Researcher: The target is a DsbA family protein from Streptomyces, possibly just one domain of it, and the binder is a nanobody.

Target sequence: MDNDSGPRAVLETWFDLQCSDCHTAQGDVDALRERYGDSLEIRLRHFPLPKHKYAYAAAQAAEEAYAQGGGEGYVRELLARTAELGERGETLLVELARESGLDADEVESALFDGRHLLAVDADQAEGKALGITGTPTYVIGGQRLDGGKSQEGLRERIGELVDAADGS

Starting design: QVQLVESGGGLVQAGGSLRLSCAASGFDDDDYKYAWYRQAPGKEREWVAAIDNSGSRTKYADSVKGRFTISRDNAKNTVYLQMNSLKPEDTAVYYCYVFEYQGYWGQGTQVTVSA

This is the structural model for those sequences.
Amino acid sequence: MDNDSGPRAVLETWFDLQCSDCHTAQGDVDALRERYGDSLEIRLRHFPLPKHKYAYAAAQAAEEAYAQGGGEGYVRELLARTAELGERGETLLVELARESGLDADEVESALFDGRHLLAVDADQAEGKALGITGTPTYVIGGQRLDGGKSQEGLRERIGELVDAADGS
Amino acid sequence: QVQLVESGGGLVQAGGSLRLSCAASGFDDDDYKYAWYRQAPGKEREWVAAIDNSGSRTKYADSVKGRFTISRDNAKNTVYLQMNSLKPEDTAVYYCYVFEYQGYWGQGTQVTVSA
Repeated sequence: MDNDSGPRAVLETWFDLQCSDCHTAQGDVDALRERYGDSLEIRLRHFPLPKHKYAYAAAQAAEEAYAQGGGEGYVRELLARTAELGERGETLLVELARESGLDADEVESALFDGRHLLAVDADQAEGKALGITGTPTYVIGGQRLDGGKSQEGLRERIGELVDAADGS
Repeated sequence: QVQLVESGGGLVQAGGSLRLSCAASGFDDDDYKYAWYRQAPGKEREWVAAIDNSGSRTKYADSVKGRFTISRDNAKNTVYLQMNSLKPEDTAVYYCYVFEYQGYWGQGTQVTVSA
């Protein structure tokens, strides 16, 4: 029986949504979500890299998708299409919202009116202050784990940190 | 190097008007959007108005609708905020924000509306 009285461990996934390595990382994130269920909260943090023309817009679209309750599915599908995002830009972001059953007109409005700009900028600034320089990057329990290394080693390391936090 | 230069702020009595300008330079292409934000003393920065790359679509915060007008002159790479019927609660530092593939803030220009 799970003990719900202790604090929930939080894994922050610092992603650029035009980054193909972040798509690869999603497999590890899904495995961790399945393994730990409610004892691990997984939170997307935006770190759009300047070299990716549409990562900033994608972060804003993702925030709107989360506001509509479909953010996890939207981000998963978007990460599977990073090359297409590079070619089609905001057209893909809006089309994907429609394909995902979201209010695509509202996503288009969010990309236009900047309603999520401050949230994305705040994430990016915090990531820089934490010393993040690339994506994917993970933060849990105050520790930064660079992505792109061994995926099995990453799952084990995160599991150790979740188990340590859970026993407090 | 992206540069944003705001101007047009100042002290004005309630009911008066000001026109803010934000001149932008250093972008690689023309597909960018402008927004104005403001920050009153002791408050969070808040969105005021936005205009798309062509200038054909505009949107306003409810608190300024009917009083403020955003416009742009693409030949000059400049966005404007015409502020009419100013109220003391409009007192704030006004920031130009330009976004394309990343966002850029201006330094801000002070608007003070006296009763």

What is the site like?

Modeller: It is largely helical. The target's F112, L117 and L118 offer nonpolar surface, with acidic E90, E108, D113 and D121 around them. Numbering runs sequentially along each chain, not by an antibody scheme. All structures and outcomes here are predictions, and real binding may differ.

Researcher: The first variant has K to R at position 33 in CDR1, S to G at position 56 in CDR2 and Y to M at position 97 in CDR3. True or false: it binds less tightly than the start.

Modeller: False; it is predicted to bind more tightly and becomes the baseline, our best so far. R33 keeps lysine's salt bridge to target E90 and contact with F112, adding a hydrogen bond to the L111 backbone. M97 still rests on target L117 but gives up tyrosine's hydrogen bonds to Y56 and D121. Binder F99 gains contact with target D113 and G114, while binder position 56 makes no lasting contact either way. No single mutation can take the credit.

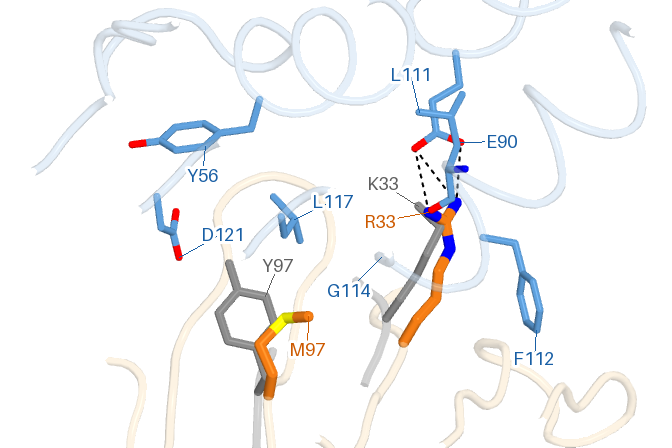
K to R at position 33 and Y to M at position 97 near target E90, L111, F112 and L117, with old side chains gray, new ones orange and target residues blue. Here and below, any dashes link polar atoms that lie close in one sampled model; only those that persist from model to model count as bonds in the text.

Researcher: Does G to L at position 103, in CDR3, give the target a stronger partner?

Modeller: No, a weaker one is predicted. Glycine only grazes target L117 and D121, whereas leucine presses on both and on Y56. Elsewhere contacts shift, with binder A50 and F99 losing target D113. Leucine may be bulky enough to disturb the fit.

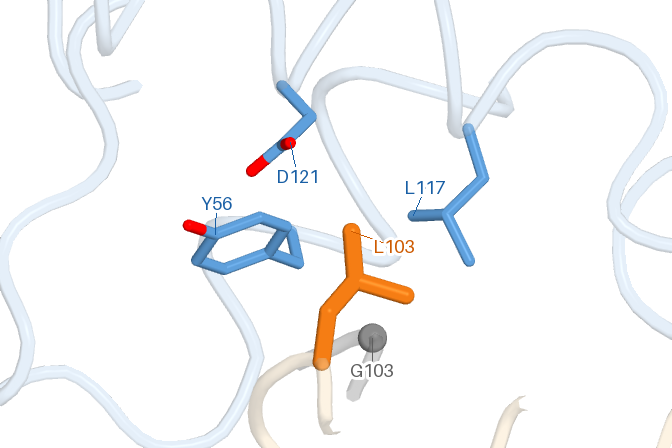
G to L at position 103, with target Y56, L117 and D121.

Researcher: Would D to Y at position 52, in CDR2, be a step backward?

Modeller: Yes, predicted binding worsens greatly. Both side chains lie against target F112, so the ring finds no new partner, and binder F99 loses target D113. Crowding is possible, though the contacts hardly explain so large a drop.

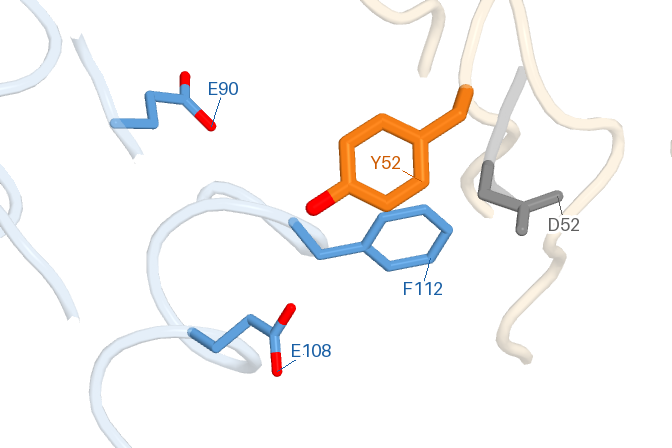
D to Y at position 52, with target E90, E108 and F112.

Researcher: Take R to S at position 33, I to V at position 51 in CDR2 and M to F at position 97. True or false: binding changes very little.

Modeller: False; modelled binding deteriorates sharply. Short, uncharged serine loses arginine's bonds to target E90 and L111 and scarcely reaches F112. Positions 51 and 97 keep similar contacts, but binder F99 loses target D113 and G114, and W105 its hydrogen bond to D121. Losing arginine is a plausible cause, though not isolated here.

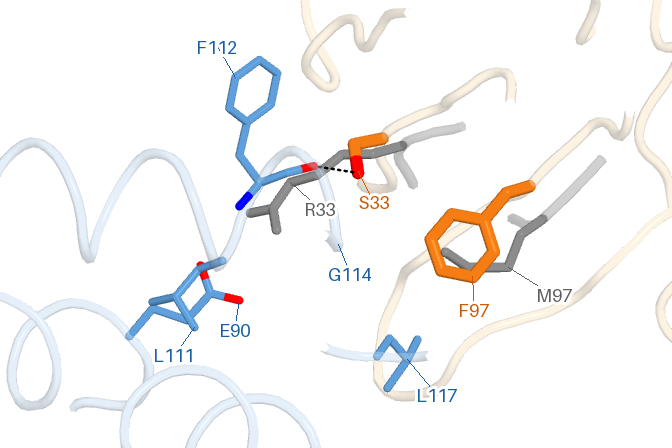
R to S at position 33 and M to F at position 97, with target E90, L111, F112 and L117.

Researcher: Briefly: S to L at position 54, in CDR2, and binding?

Modeller: Essentially no predicted effect. Neither residue holds a contact with the target, so the added nonpolar surface has no partner. Serine stays.

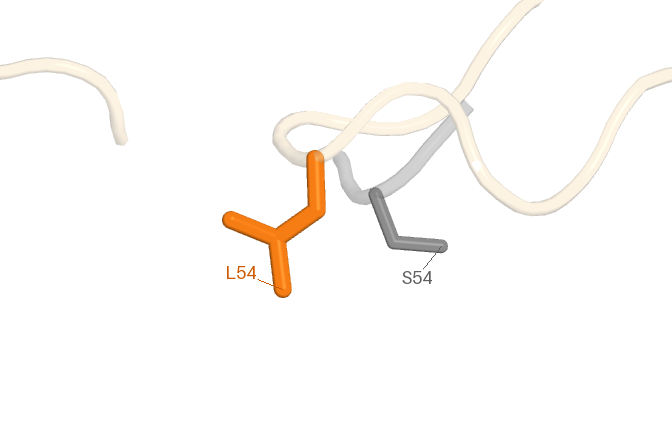
S to L at position 54, with no target residue near enough to draw.

Researcher: Next come K to E at position 59 in CDR2, with F to M at position 99 and G to T at position 103 in CDR3. True or false: this variant binds less tightly than the baseline.

Modeller: True, far less tightly in the prediction. The baseline's K59 has a salt bridge to target E106 and a hydrogen bond to S109; glutamate loses both and puts negative charge near D113. M99 gives up the ring's packing on target D113, G114 and L117, while T103 gains packing on L117. Charge reversal and ring loss could both contribute.

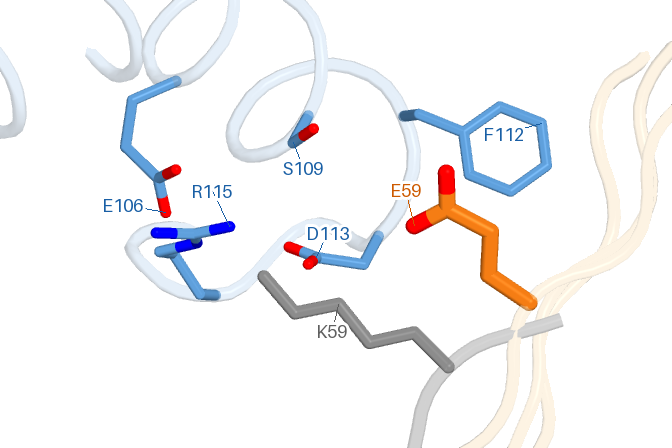
K to E at position 59, with target E106, S109, F112, D113 and R115.

Researcher: Does I to T at position 51 make a stronger partner?

Modeller: No, a roughly equivalent one is expected, so the baseline stands. Both residues merely brush target F112. In the binder's framework, Y37 loses packing on target L118 and W47 its hydrogen bond to the D113 backbone, at no evident cost.

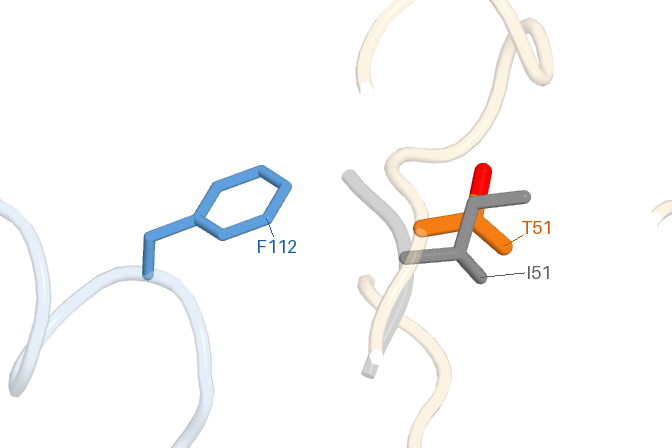
I to T at position 51, with target F112.

Researcher: Would Y to W at position 101, in CDR3, set the binder back?

Modeller: Yes, computed binding worsens. Tyrosine lies against target K53 and Y54, while tryptophan keeps only K53. Binder R33 also loses packing on target F112, and Y37 on L118. The larger ring seems to fit this loop less well.

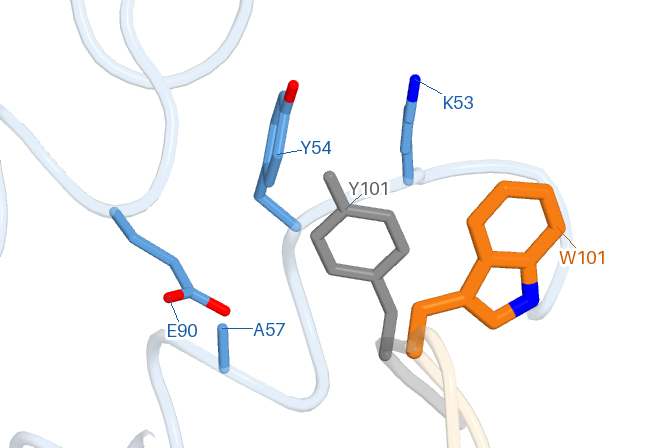
Y to W at position 101, with target K53, Y54, A57 and E90.

Researcher: Consider R to Y at position 33, R to Y at position 57 in CDR2 and M to S at position 97. True or false: binding barely changes.

Modeller: False; predicted binding deteriorates severely, and the binder cannot be placed reliably, so its new contacts are unknown. The mutations remove the charges that pair with target E90 and E108 and shorten the side chain on L117. Their effects cannot be separated.

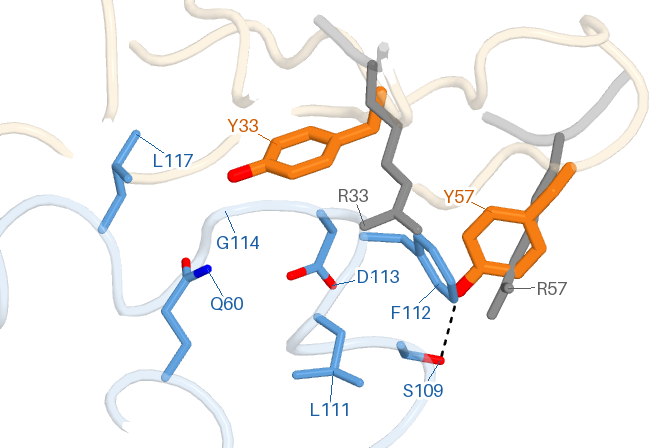
R to Y at positions 33 and 57, with target residues including L111, F112 and D113.

Researcher: In brief, what about R to Y at position 57, T to V at position 58 in CDR2 and F to S at position 99?

Modeller: They greatly impair predicted binding. Y57 keeps contact with target F112 but loses the E108 salt bridge, and position 58 only skims F112 either way. Serine at 99 leaves target D113 and G114 and hardly reaches L117. Both variants lacking F99 fare badly, which suggests the ring matters, though each has other mutations.

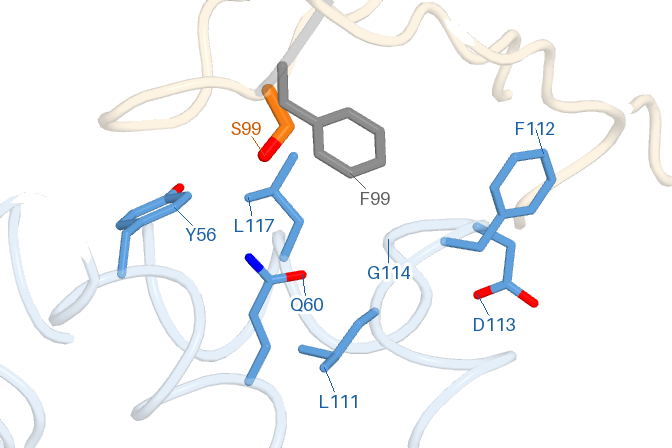
F to S at position 99, with target residues including D113, G114 and L117.

Researcher: True or false: R to E at position 33, alone, makes binding less tight.

Modeller: True, much less tight by prediction, with no dependable bound arrangement. An acid replaces the positive partner of target E90, so repulsion is a likely reason. This variant shows that position 33 matters by itself.

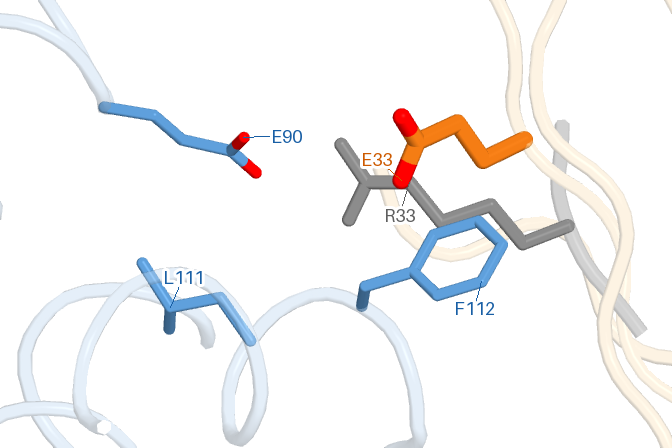
R to E at position 33, with target E90, L111 and F112.

Researcher: Does the target get a stronger partner from A to L at position 50, in CDR2?

Modeller: No, a weaker one in the model. Alanine sits against target D113, and leucine reaches F112 too. Some new contacts appear elsewhere, but binder W47 loses its packing and hydrogen bond at target D113, and R57 its salt bridge to E108. The extra bulk probably displaces its neighbours.

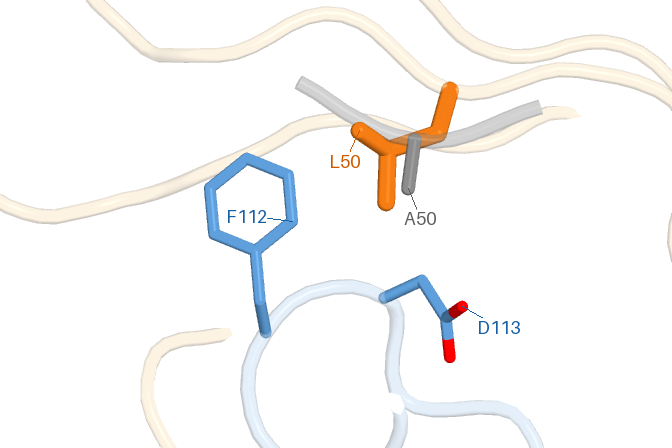
A to L at position 50, with target F112 and D113.

Researcher: Would A to R at position 50 be a step backward?

Modeller: Yes, a large predicted one, and the binder's placement becomes uncertain. Arginine might seem a match for target D113, but together with the leucine result this suggests there is only room for something small.

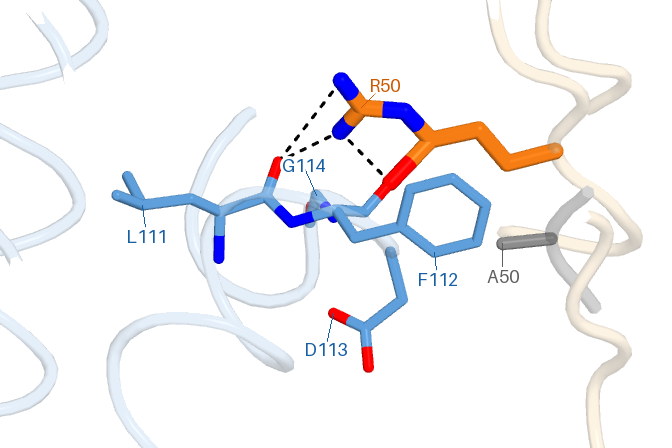
A to R at position 50, with target L111, F112, D113 and G114.

Researcher: True or false: G to V at position 103 changes binding very little.

Modeller: False; predicted binding improves, and this becomes the baseline. Where glycine hardly meets the target, valine nestles against Y56 and L117 with other contacts intact. Unlike leucine, it does not press on target D121, so it seems to fill the space without crowding.

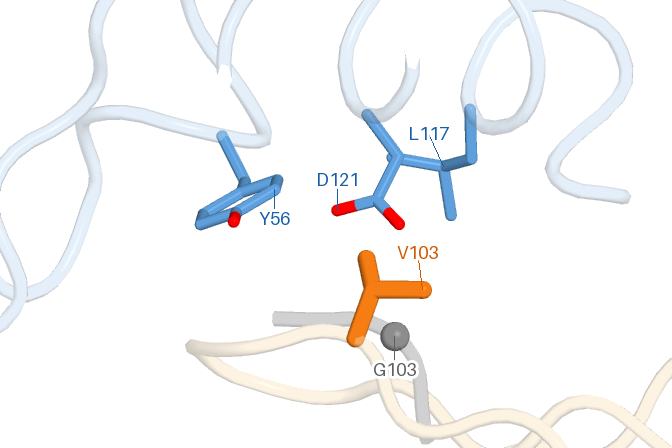
G to V at position 103, with target Y56, L117 and D121.

Researcher: Briefly: I to P at position 51 and binding?

Modeller: It improves predicted binding and is carried forward. Isoleucine brushes target F112, while proline makes no lasting contact. Binder N53 gains a hydrogen bond to the F112 backbone, though D52 and R57 lose packing on F112, and K59 its bond to target S109. Proline restricts the backbone and may reshape CDR2, but the contacts alone do not explain the gain.

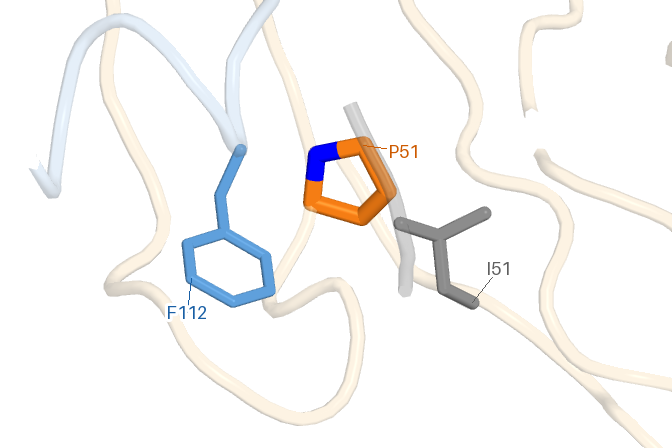
I to P at position 51, with target F112.

Researcher: Now take G to Y at position 55 in CDR2, Y to V at position 101 and V to A at position 103. True or false: this binds less tightly than the baseline.

Modeller: True, it is expected to bind less tightly. Y55 gains packing on target F112, but V101 scarcely reaches K53, and A103 draws back from Y56 and L117. The two CDR3 losses may outweigh the added contact.

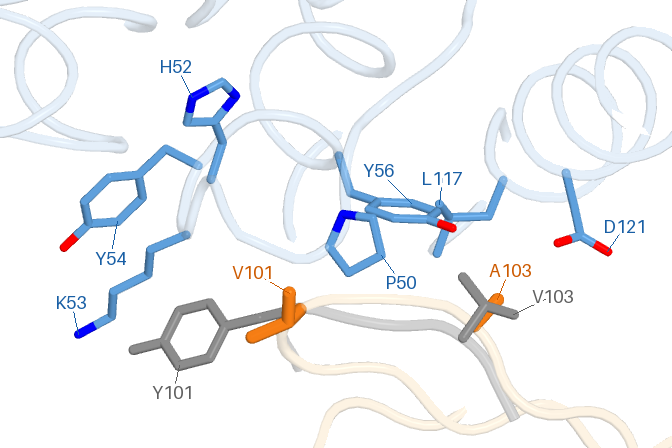
V to A at position 103 and Y to V at position 101, with target residues including K53, Y56 and L117.

Researcher: Which design is best overall?

Modeller: The one carrying R33, P51, G56, M97 and V103. It is predicted to bind far better than the start, with a confidently modelled interface.

Final design: QVQLVESGGGLVQAGGSLRLSCAASGFDDDDYRYAWYRQAPGKEREWVAAPDNSGGRTKYADSVKGRFTISRDNAKNTVYLQMNSLKPEDTAVYYCMVFEYQVYWGQGTQVTVSA

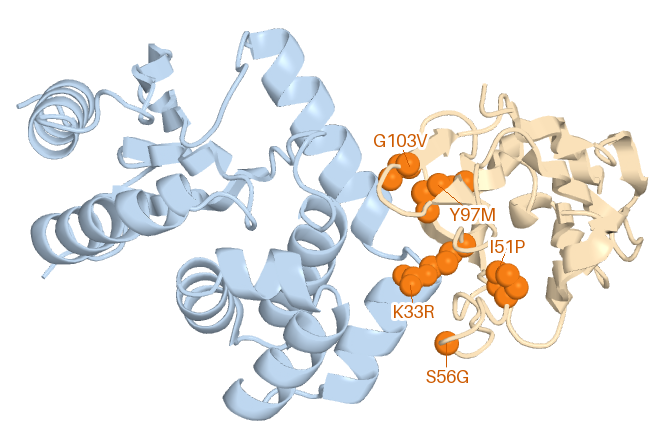
The whole final complex, with the target pale blue, the binder pale orange and side chains that differ from the start as orange spheres.

Researcher: What does this target want from a binder?

Modeller: The predictions favor positive side chains facing its acids: R33 for target E90 and, less certainly, K59 for E106. They favor nonpolar packing around target L117 from binder M97, F99 and compact V103, with Y101 against target K53. Framework Y37, W47 and W105, never varied, add packing and hydrogen bonds from target D113 to D121. In CDR2, they favor a small residue at 50 and proline at 51. They argue against an acid at 33, leucine or arginine at 50, tyrosine at 52, tryptophan at 101 and leucine at 103, and probably against an acid at 59 or losing the ring at 99.